# Reading a minibinder interface against a CZB domain-containing protein

The target, a CZB domain-containing protein from Oscillatoriales: MFDFALAKAQHHIWNLKLRLFLKNQQSLKESEVLSHQHCQLGQWLYSQGLAEYGHIPEMVELEQVHAELHQTMQEVIHLKKIGETGAATQEFLKTYALNDRIAALLDILAAQLSQTAISP

The starting minibinder, 69 residues long: MSKEELRKKRLKIIFEKLMEIFKTPKYPEINKKNDELVDEYEDDDLLMEAFDLVWAALVKKREEEEKNQ

Here is the predicted structure of the unmutated complex.
């Protein structure tokens, strides 16, 4: 079963790393942050999660919010790289609500899927 | 105290703060605590090392929980 608790923690750590990237310190490590955005949760969602659980409204919302988070993080990195640090900071602030919703959705789905995981 | 010992002591403090933040059940409060942590420390390499240590600890804890299942 996919590890929803670990995916939640991973997104909090990515948000912390992105905030350090905004401080313009050790910015070359942002490639690690981008890689983590695309690795485990996204791969699972598009290979299995939506196919098996796309009838669950919270799974559909998770995909939407996760895609929006990726777009937002990419825009933060872009704005920072072109010197628009004020705009990058404003864009970064959007990640708080997105991460909060992803974490809540992961908790909801972990509980729902545990209740139904008995029957493959 | 050597520079290395001081750095390890600071790293342990940051690590413990992060582990406590991840126990916080209210998500908007987590974001506030994260901001305060990042703003408190000016050594980005130290912060990044702490983030990596917390990640490793969380992965190990999940693996141990699966074995004890």
């Amino acid at each position: 079963m996919f590890d929803f608790a670990l995916a939640k923690a991973q997104h909090h750590i990515w948000n912390l790393k992105l905030r350090l990237f905004l401080k313009n310190q050790q910015s070359l490590k942002e490639s690690e942050v981008l890689s983590h955005q695309h690795c485990q949760l996204g791969q699972w969602l598009y290979s299995q999660g939506l196919a098996e659980y796309g009838h669950i409204p919270e799974m559909v919302e998770l995909e939407q919010v996760h895609a929006e988070l990726h777009q937002t993080m990419q825009e933060v990195i872009h704005l920072k790289k072109i010197g628009e640090t004020g705009a990058a900071t404003q864009e970064f602030l959007k990640t708080y609500a997105l991460n909060d919703r992803i974490a809540a959705l992961l908790d909801i789905l972990a509980a729902q899927l545990s209740q139904t995981a008995i029957s493959p | 105290m050597s520079k290395e010992e001081l750095r390890k002591k600071r790293l342990k403090i940051i690590f413990e703060k992060l582990m406590e933040i991840f126990k916080t059940p209210k998500y908007p409060e987590i974001n506030k605590k994260n901001d305060e942590l990042v703003d408190e420390y000016e050594d980005d390499d130290l912060l990044m090392e702490a983030f990596d240590l917390v990640w490793a600890a969380l992965v190990k804890k999940r693996e141990e929980e699966e074995k004890n299942q």

The site is mostly helical. It mixes greasy target side chains (L6, I13, L16, L20) with charged ones (D3, K17, R19, D100), alongside H12 and Y96. Three binder helices face it.

Nothing here comes from an assay: every structure and every effect on binding is a model's prediction. Each round makes substitutions in the incumbent, the best binder to that point, and is judged against it. Substituted residues are always the binder's, and the partners they touch are the target's.

## Round 1

Problem: Binder P28, in helix 2, only grazes target D100. Does predicted binding rise after P28→T?

Solution: No, it stays flat. Threonine sits more firmly against D100, and binder D44 gains a hydrogen bond to target Q25, but neither brings a clear benefit. The starting design remains the incumbent.

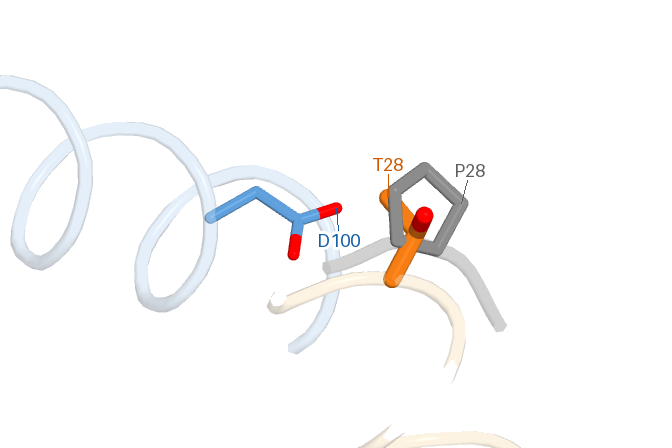
P28→T near target D100, with the old side chain gray, the new one orange and target residues blue. Throughout, dashed lines are the polar contacts of just the one model drawn; only those that persist from model to model count as bonds in the text.

## Round 2

Problem: In helix 3, L47 touches target L20, W55 covers L6, Q10 and I13, and L58 skims L6 and A9. What happens to modelled binding with L47→M/W55→F/L58→V?

Solution: It decreases sharply, and the model cannot place the binder reliably. Shrinking two side chains may leave the patch around target L6 underfilled, though no substitution is tested alone.

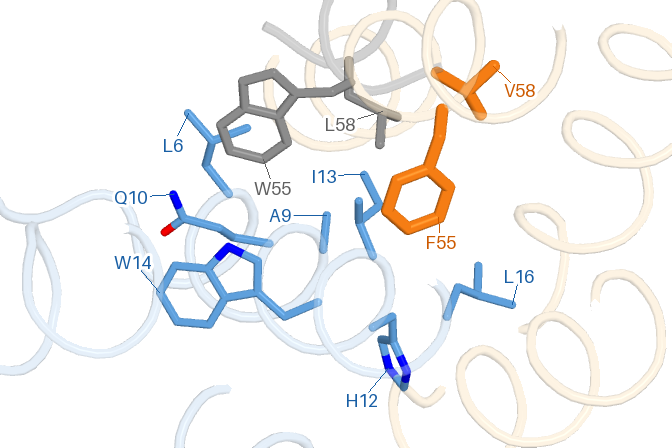
W55→F/L58→V laid onto the earlier pose, near target L6, A9, Q10 and I13.

## Round 3

Problem: N34 touches target L16, while F51 lies against L16, K17 and L20. D35 forms a salt bridge with R19 and a hydrogen bond with Y96. Is the predicted complex favored or disfavored by N34→F/D35→Q/F51→W?

Solution: Strongly disfavored, with no trustworthy pose to inspect. Two bulkier side chains converging on target L16 could overcrowd it.

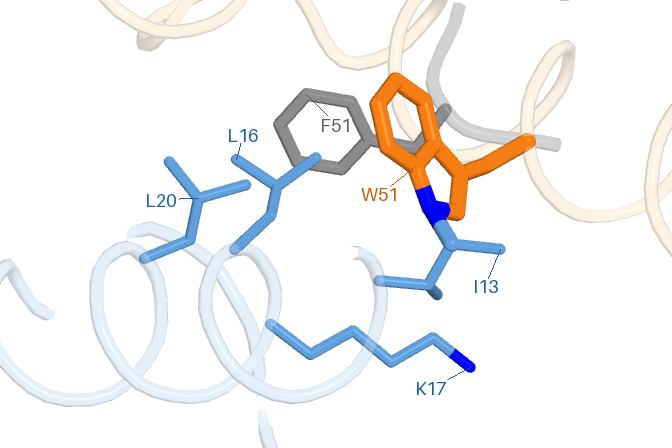
F51→W beside target I13, L16, K17 and L20.

## Round 4

Problem: D35 makes polar links to target R19 and Y96. Does D35→F make the binder stick better in the model?

Solution: No, predicted binding stays roughly where it was. The ring rests against both partners, and binder N34 gains a hydrogen bond to target H12. These contacts may offset the lost polar links. D35 stays.

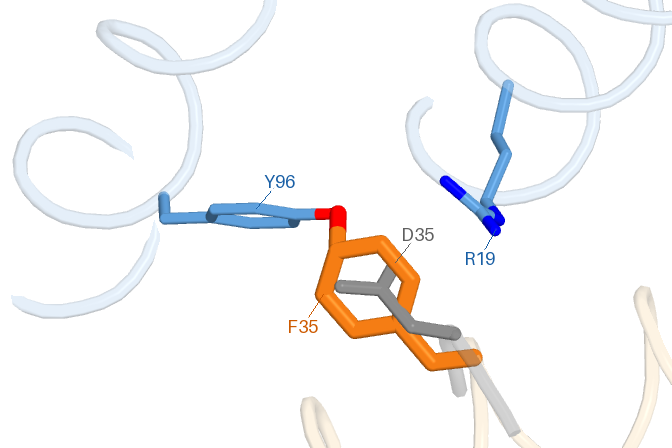
D35→F with target R19 and Y96.

## Round 5

Problem: F22, in helix 1, touches target H12 and I13. D35 pairs with R19 and Y96, and L58 brushes L6 and A9. Does F22→Y/D35→E/L58→I gain or lose predicted affinity?

Solution: It loses affinity. Y22 and I58 both meet target A9, while E35 keeps Y96 but misses R19. Position 35 can give up its salt bridge, as round 4 shows, so the ring's departure from H12 and I13 is another suspect.

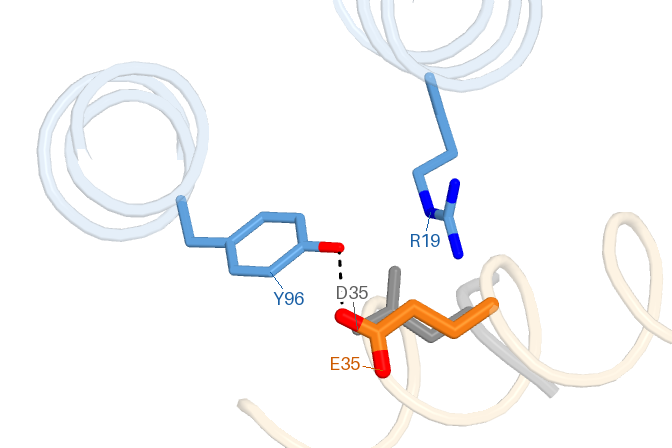
D35→E with target R19 and Y96.

## Round 6

Problem: F51 lies across target L16, K17 and L20. Rate the predicted effect of F51→K: helps, hurts or neutral?

Solution: It hurts. Lysine loses both leucines and puts a positive charge beside target K17, whose salt bridge with binder D52 disappears. Lost hydrophobic contact and charge repulsion probably both contribute.

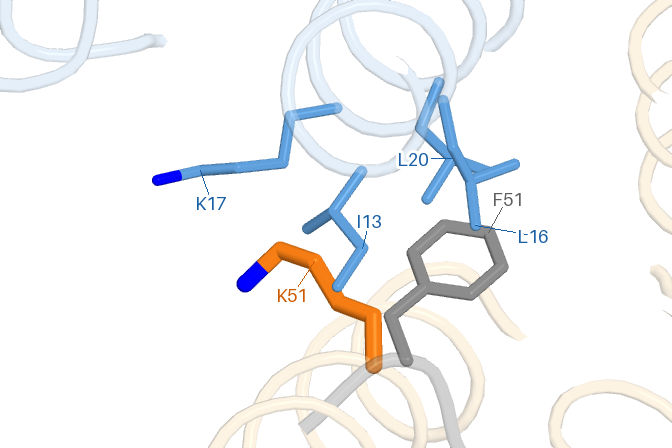
F51→K among target I13, L16, K17 and L20.

## Round 7

Problem: N31 touches target Y96 and hydrogen-bonds to D100. Does computed binding rise after N31→K?

Solution: No, it stays flat. Lysine keeps the Y96 contact but forms no salt bridge with D100. The lost hydrogen bond seems dispensable in this design, and the incumbent is unchanged.

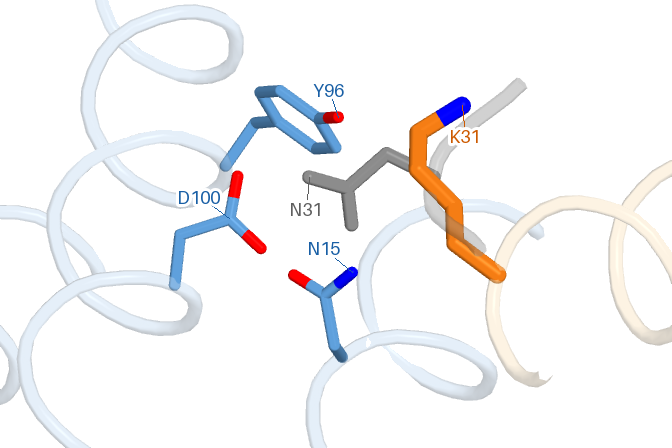
N31→K near target N15, Y96 and D100.

## Round 8

Problem: R62, late in helix 3, forms a salt bridge with target D3. What happens to predicted binding with R62→K?

Solution: It stays put. Lysine touches D3 and L6 without the salt bridge, so a polar side chain near D3 may be enough. R62 stays.

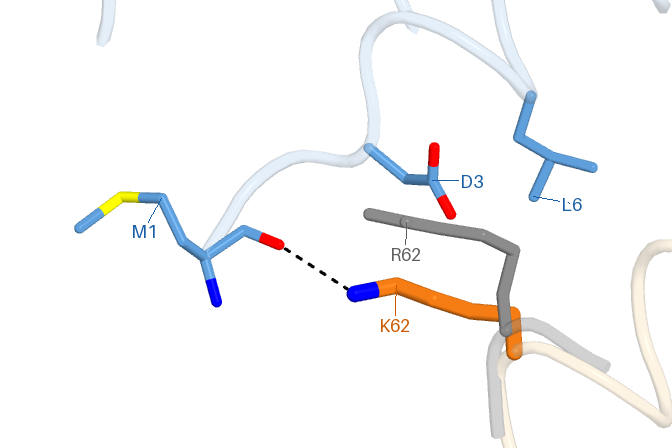
R62→K near target M1, D3 and L6, with the old binder laid onto the new pose.

## Round 9

Problem: F22 touches target H12 and I13, D39 pairs with R19, and D44 rests against Q25. Does the model favor or disfavor complex formation after F22→Y/D39→E/D44→E?

Solution: It disfavors it. Y22 and E39 keep the old partners, and E44 reaches target L20, K23 and N24, hydrogen-bonding to the last. Binder Y27 loses target D100 and binder V59 loses L6, but the contacts offer no clear explanation.

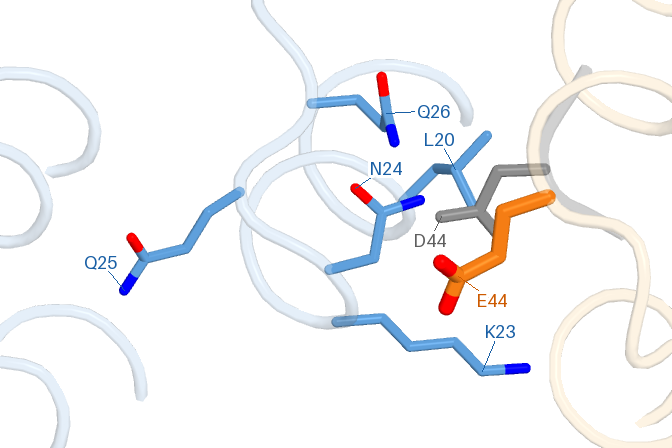
D44→E near target L20, K23, N24 and Q25.

## Round 10

Problem: F22 meets target H12 and I13, K33 has no lasting partner, and M48 touches K17 and L20. Is F22→Y/K33→R/M48→F expected to make the binder stick better?

Solution: No, predicted binding worsens. F48 adds target L28, and R33 still finds no regular partner. As in round 5, Y22 trades H12 and I13 for A9, which may signal a poorer fit.

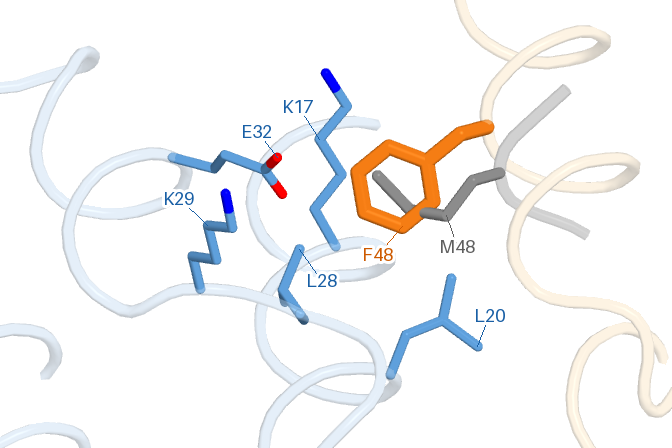
M48→F near target K17, L20 and L28.

## Round 11

Problem: V38 nestles against target R19, L20 and K23, with a backbone hydrogen bond to K23. D52 and R62 form salt bridges with K17 and D3. Does V38→Y/D52→W/R62→K gain or lose modelled affinity?

Solution: It loses a great deal, and the binder's placement becomes uncertain. R62→K is tolerated alone, so suspicion falls on the aromatics: one may crowd valine's niche, and the other removes the acid facing target K17.

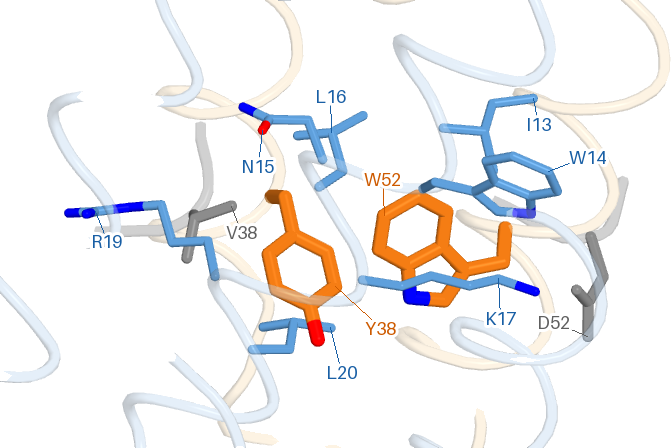
V38→Y/D52→W laid onto the earlier pose, near target L16, K17, R19 and L20.

## Round 12

Problem: R62 pairs with target D3. Does R62→L help, hurt or leave predicted binding alone?

Solution: It hurts. Leucine leaves D3 for A5 and L6, and binder N31 loses its hydrogen bond to target D100. Since lysine also lacks the salt bridge, the likelier cost is abandoning D3 altogether.

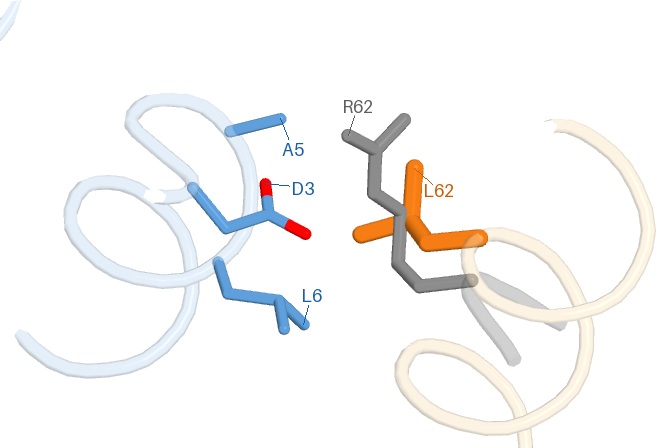
R62→L with target D3, A5 and L6.

## Round 13

Problem: D44 touches Q25 in a target loop. Does predicted binding rise after D44→Y?

Solution: No, it stays flat. Tyrosine reaches target L20 and N24, but binder V38 loses its backbone hydrogen bond to K23, perhaps cancelling the gain. The starting design is still the incumbent.

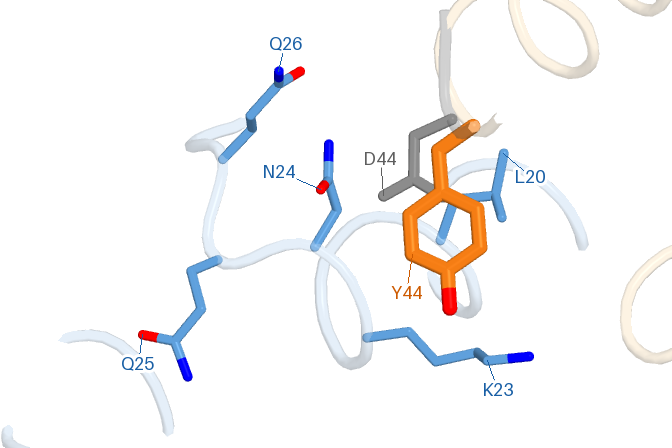
D44→Y near target L20, K23, N24 and Q25.

## Round 14

Problem: F22 touches target H12 and I13, D44 touches Q25, and F51 spans L16, K17 and L20. What happens to computed binding with F22→Y/D44→T/F51→L?

Solution: It increases, and this variant becomes the incumbent. Y22 holds H12 and I13. T44 meets L20, K23 and N24 and hydrogen-bonds to S27. L51 touches I13, L16 and K17, while binder M48 gains target L28. Smaller side chains at 44 and 51 may let helix 3 settle more snugly, but the three substitutions share the credit.

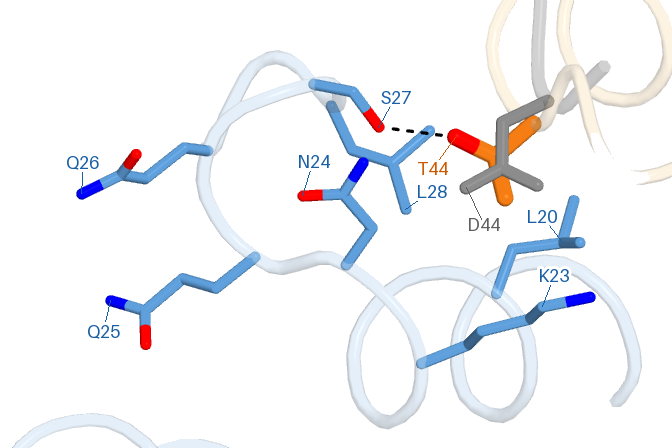
D44→T near target L20, K23, N24 and S27.

## Round 15

Problem: R62 now touches target L6 as well as pairing with D3. Is the predicted complex favored or disfavored by R62→H?

Solution: Neither. Histidine keeps both partners and hydrogen-bonds to D3, supporting the idea that this spot needs a polar neighbor more than a salt bridge. R62 is retained.

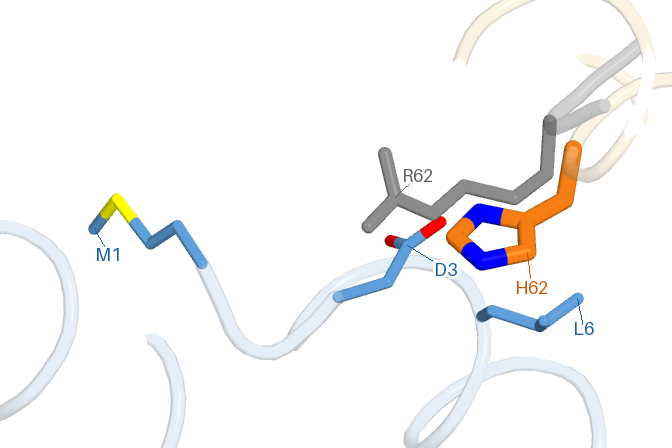
R62→H with target M1, D3 and L6.

## Round 16

Problem: N34, in helix 2, touches target L16. Is N34→T predicted to make the binder stick better?

Solution: Yes, modelled binding improves, and T34 joins the incumbent. Threonine touches both H12 and L16, plausibly because its short, branched side chain and methyl group fit between them. Binder N31 leaves target Y96 and gains a hydrogen bond to H12, while binder V38 picks up target L16.

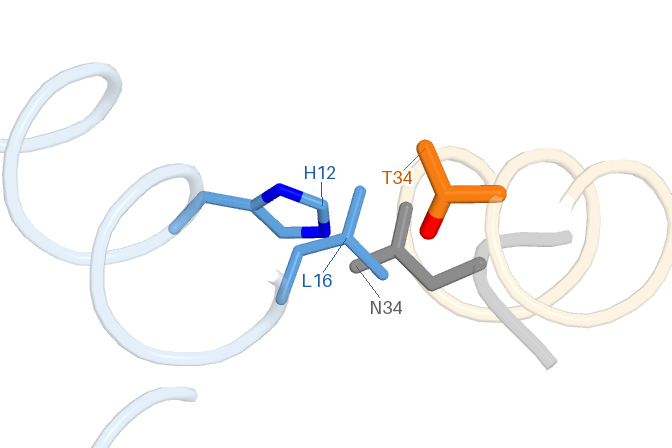
N34→T with target H12 and L16.

## Round 17

Problem: T34 touches target H12 and L16. T44 meets K23 and now hydrogen-bonds to N24, and M48 covers K17, L20, S27 and L28. Does T34→L/T44→D/M48→F gain or lose predicted affinity?

Solution: It loses heavily. L34 keeps only H12, D44 has no stable partner, and F48 trades S27 and L28 for Q26. Binder Y22 also loses target I13 and a hydrogen bond to H12. The fit seems to loosen across all three helices, with no single culprit established.

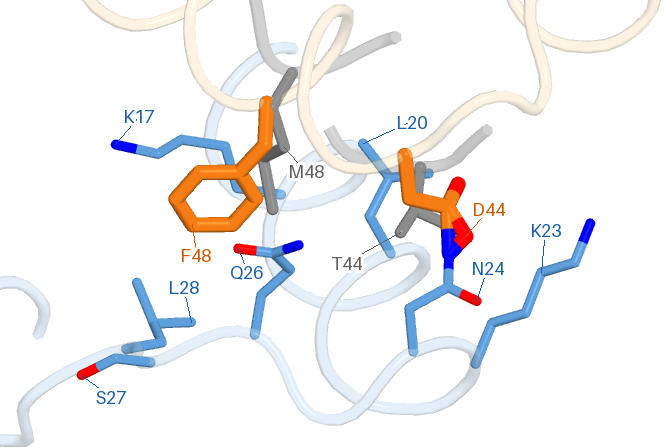
T44→D/M48→F near target K17, L20, K23, N24 and L28.

## Round 18

Problem: N31 now hydrogen-bonds to both target H12 and D100. Rate N31→K for predicted binding: helps, hurts or neutral?

Solution: It hurts badly. Lysine makes neither bond and touches only Y96, while binder V59 loses target L6. The same substitution is neutral in round 7, where N31 has no bond to H12. Linking two target helices has probably made the asparagine much harder to replace.

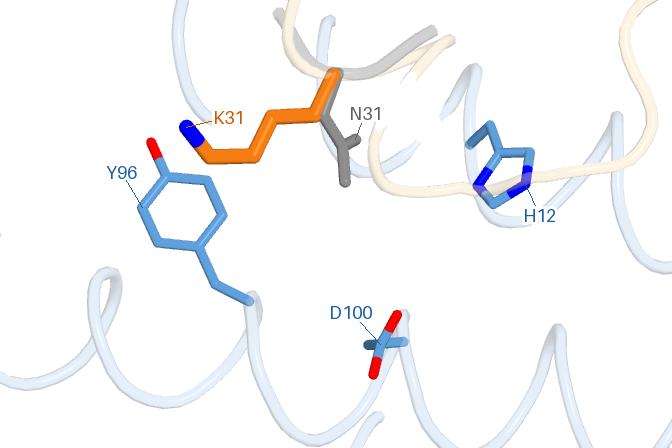
N31→K with target H12, Y96 and D100.

## What this target wants

The best design comes from round 16 and carries F22→Y/N34→T/D44→T/F51→L. It is predicted to bind far better than the start, with a confidently modelled interface.

Its sequence: MSKEELRKKRLKIIFEKLMEIYKTPKYPEINKKTDELVDEYEDTDLLMEALDLVWAALVKKREEEEKNQ

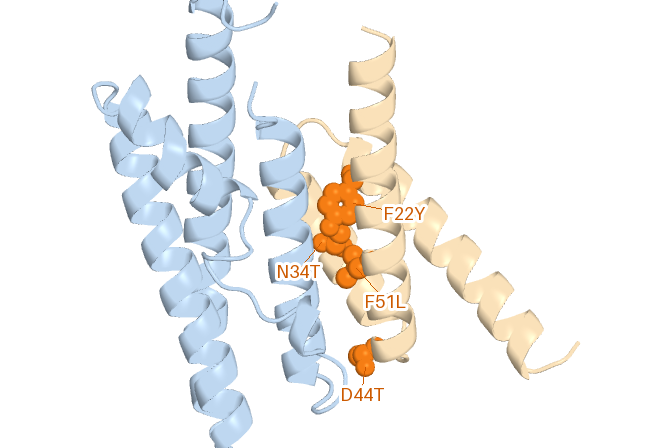
The final complex, with the target pale blue, the binder pale orange and side chains that differ from the start as orange spheres.

The predictions favor a hydrophobic core of modest side chains. Binder V38, L47, M48 and L51 cover target I13, L16 and L20, while binder W55 and V59 cover target L6. Around target H12, they favor binder Y22, a compact T34 and an N31 that also bonds to target D100, with binder Y27 and I30 alongside. Some of these positions are never varied, and others change only in groups.

At the edges, the favored design sets binder T44 against target K23 and N24, binder D35 and D39 against target R19, and binder D52 against target K17. Position 35 tolerates phenylalanine in the starting design. Position 62 does best with a polar side chain that reaches target D3.

The predictions argue against lysine at 51, leucine at 62, and lysine at 31 once asparagine links target H12 and D100. More tentatively, they discourage extra bulk at 34, 38, 48, 51 and 52, and trimming W55, all tested only alongside other substitutions.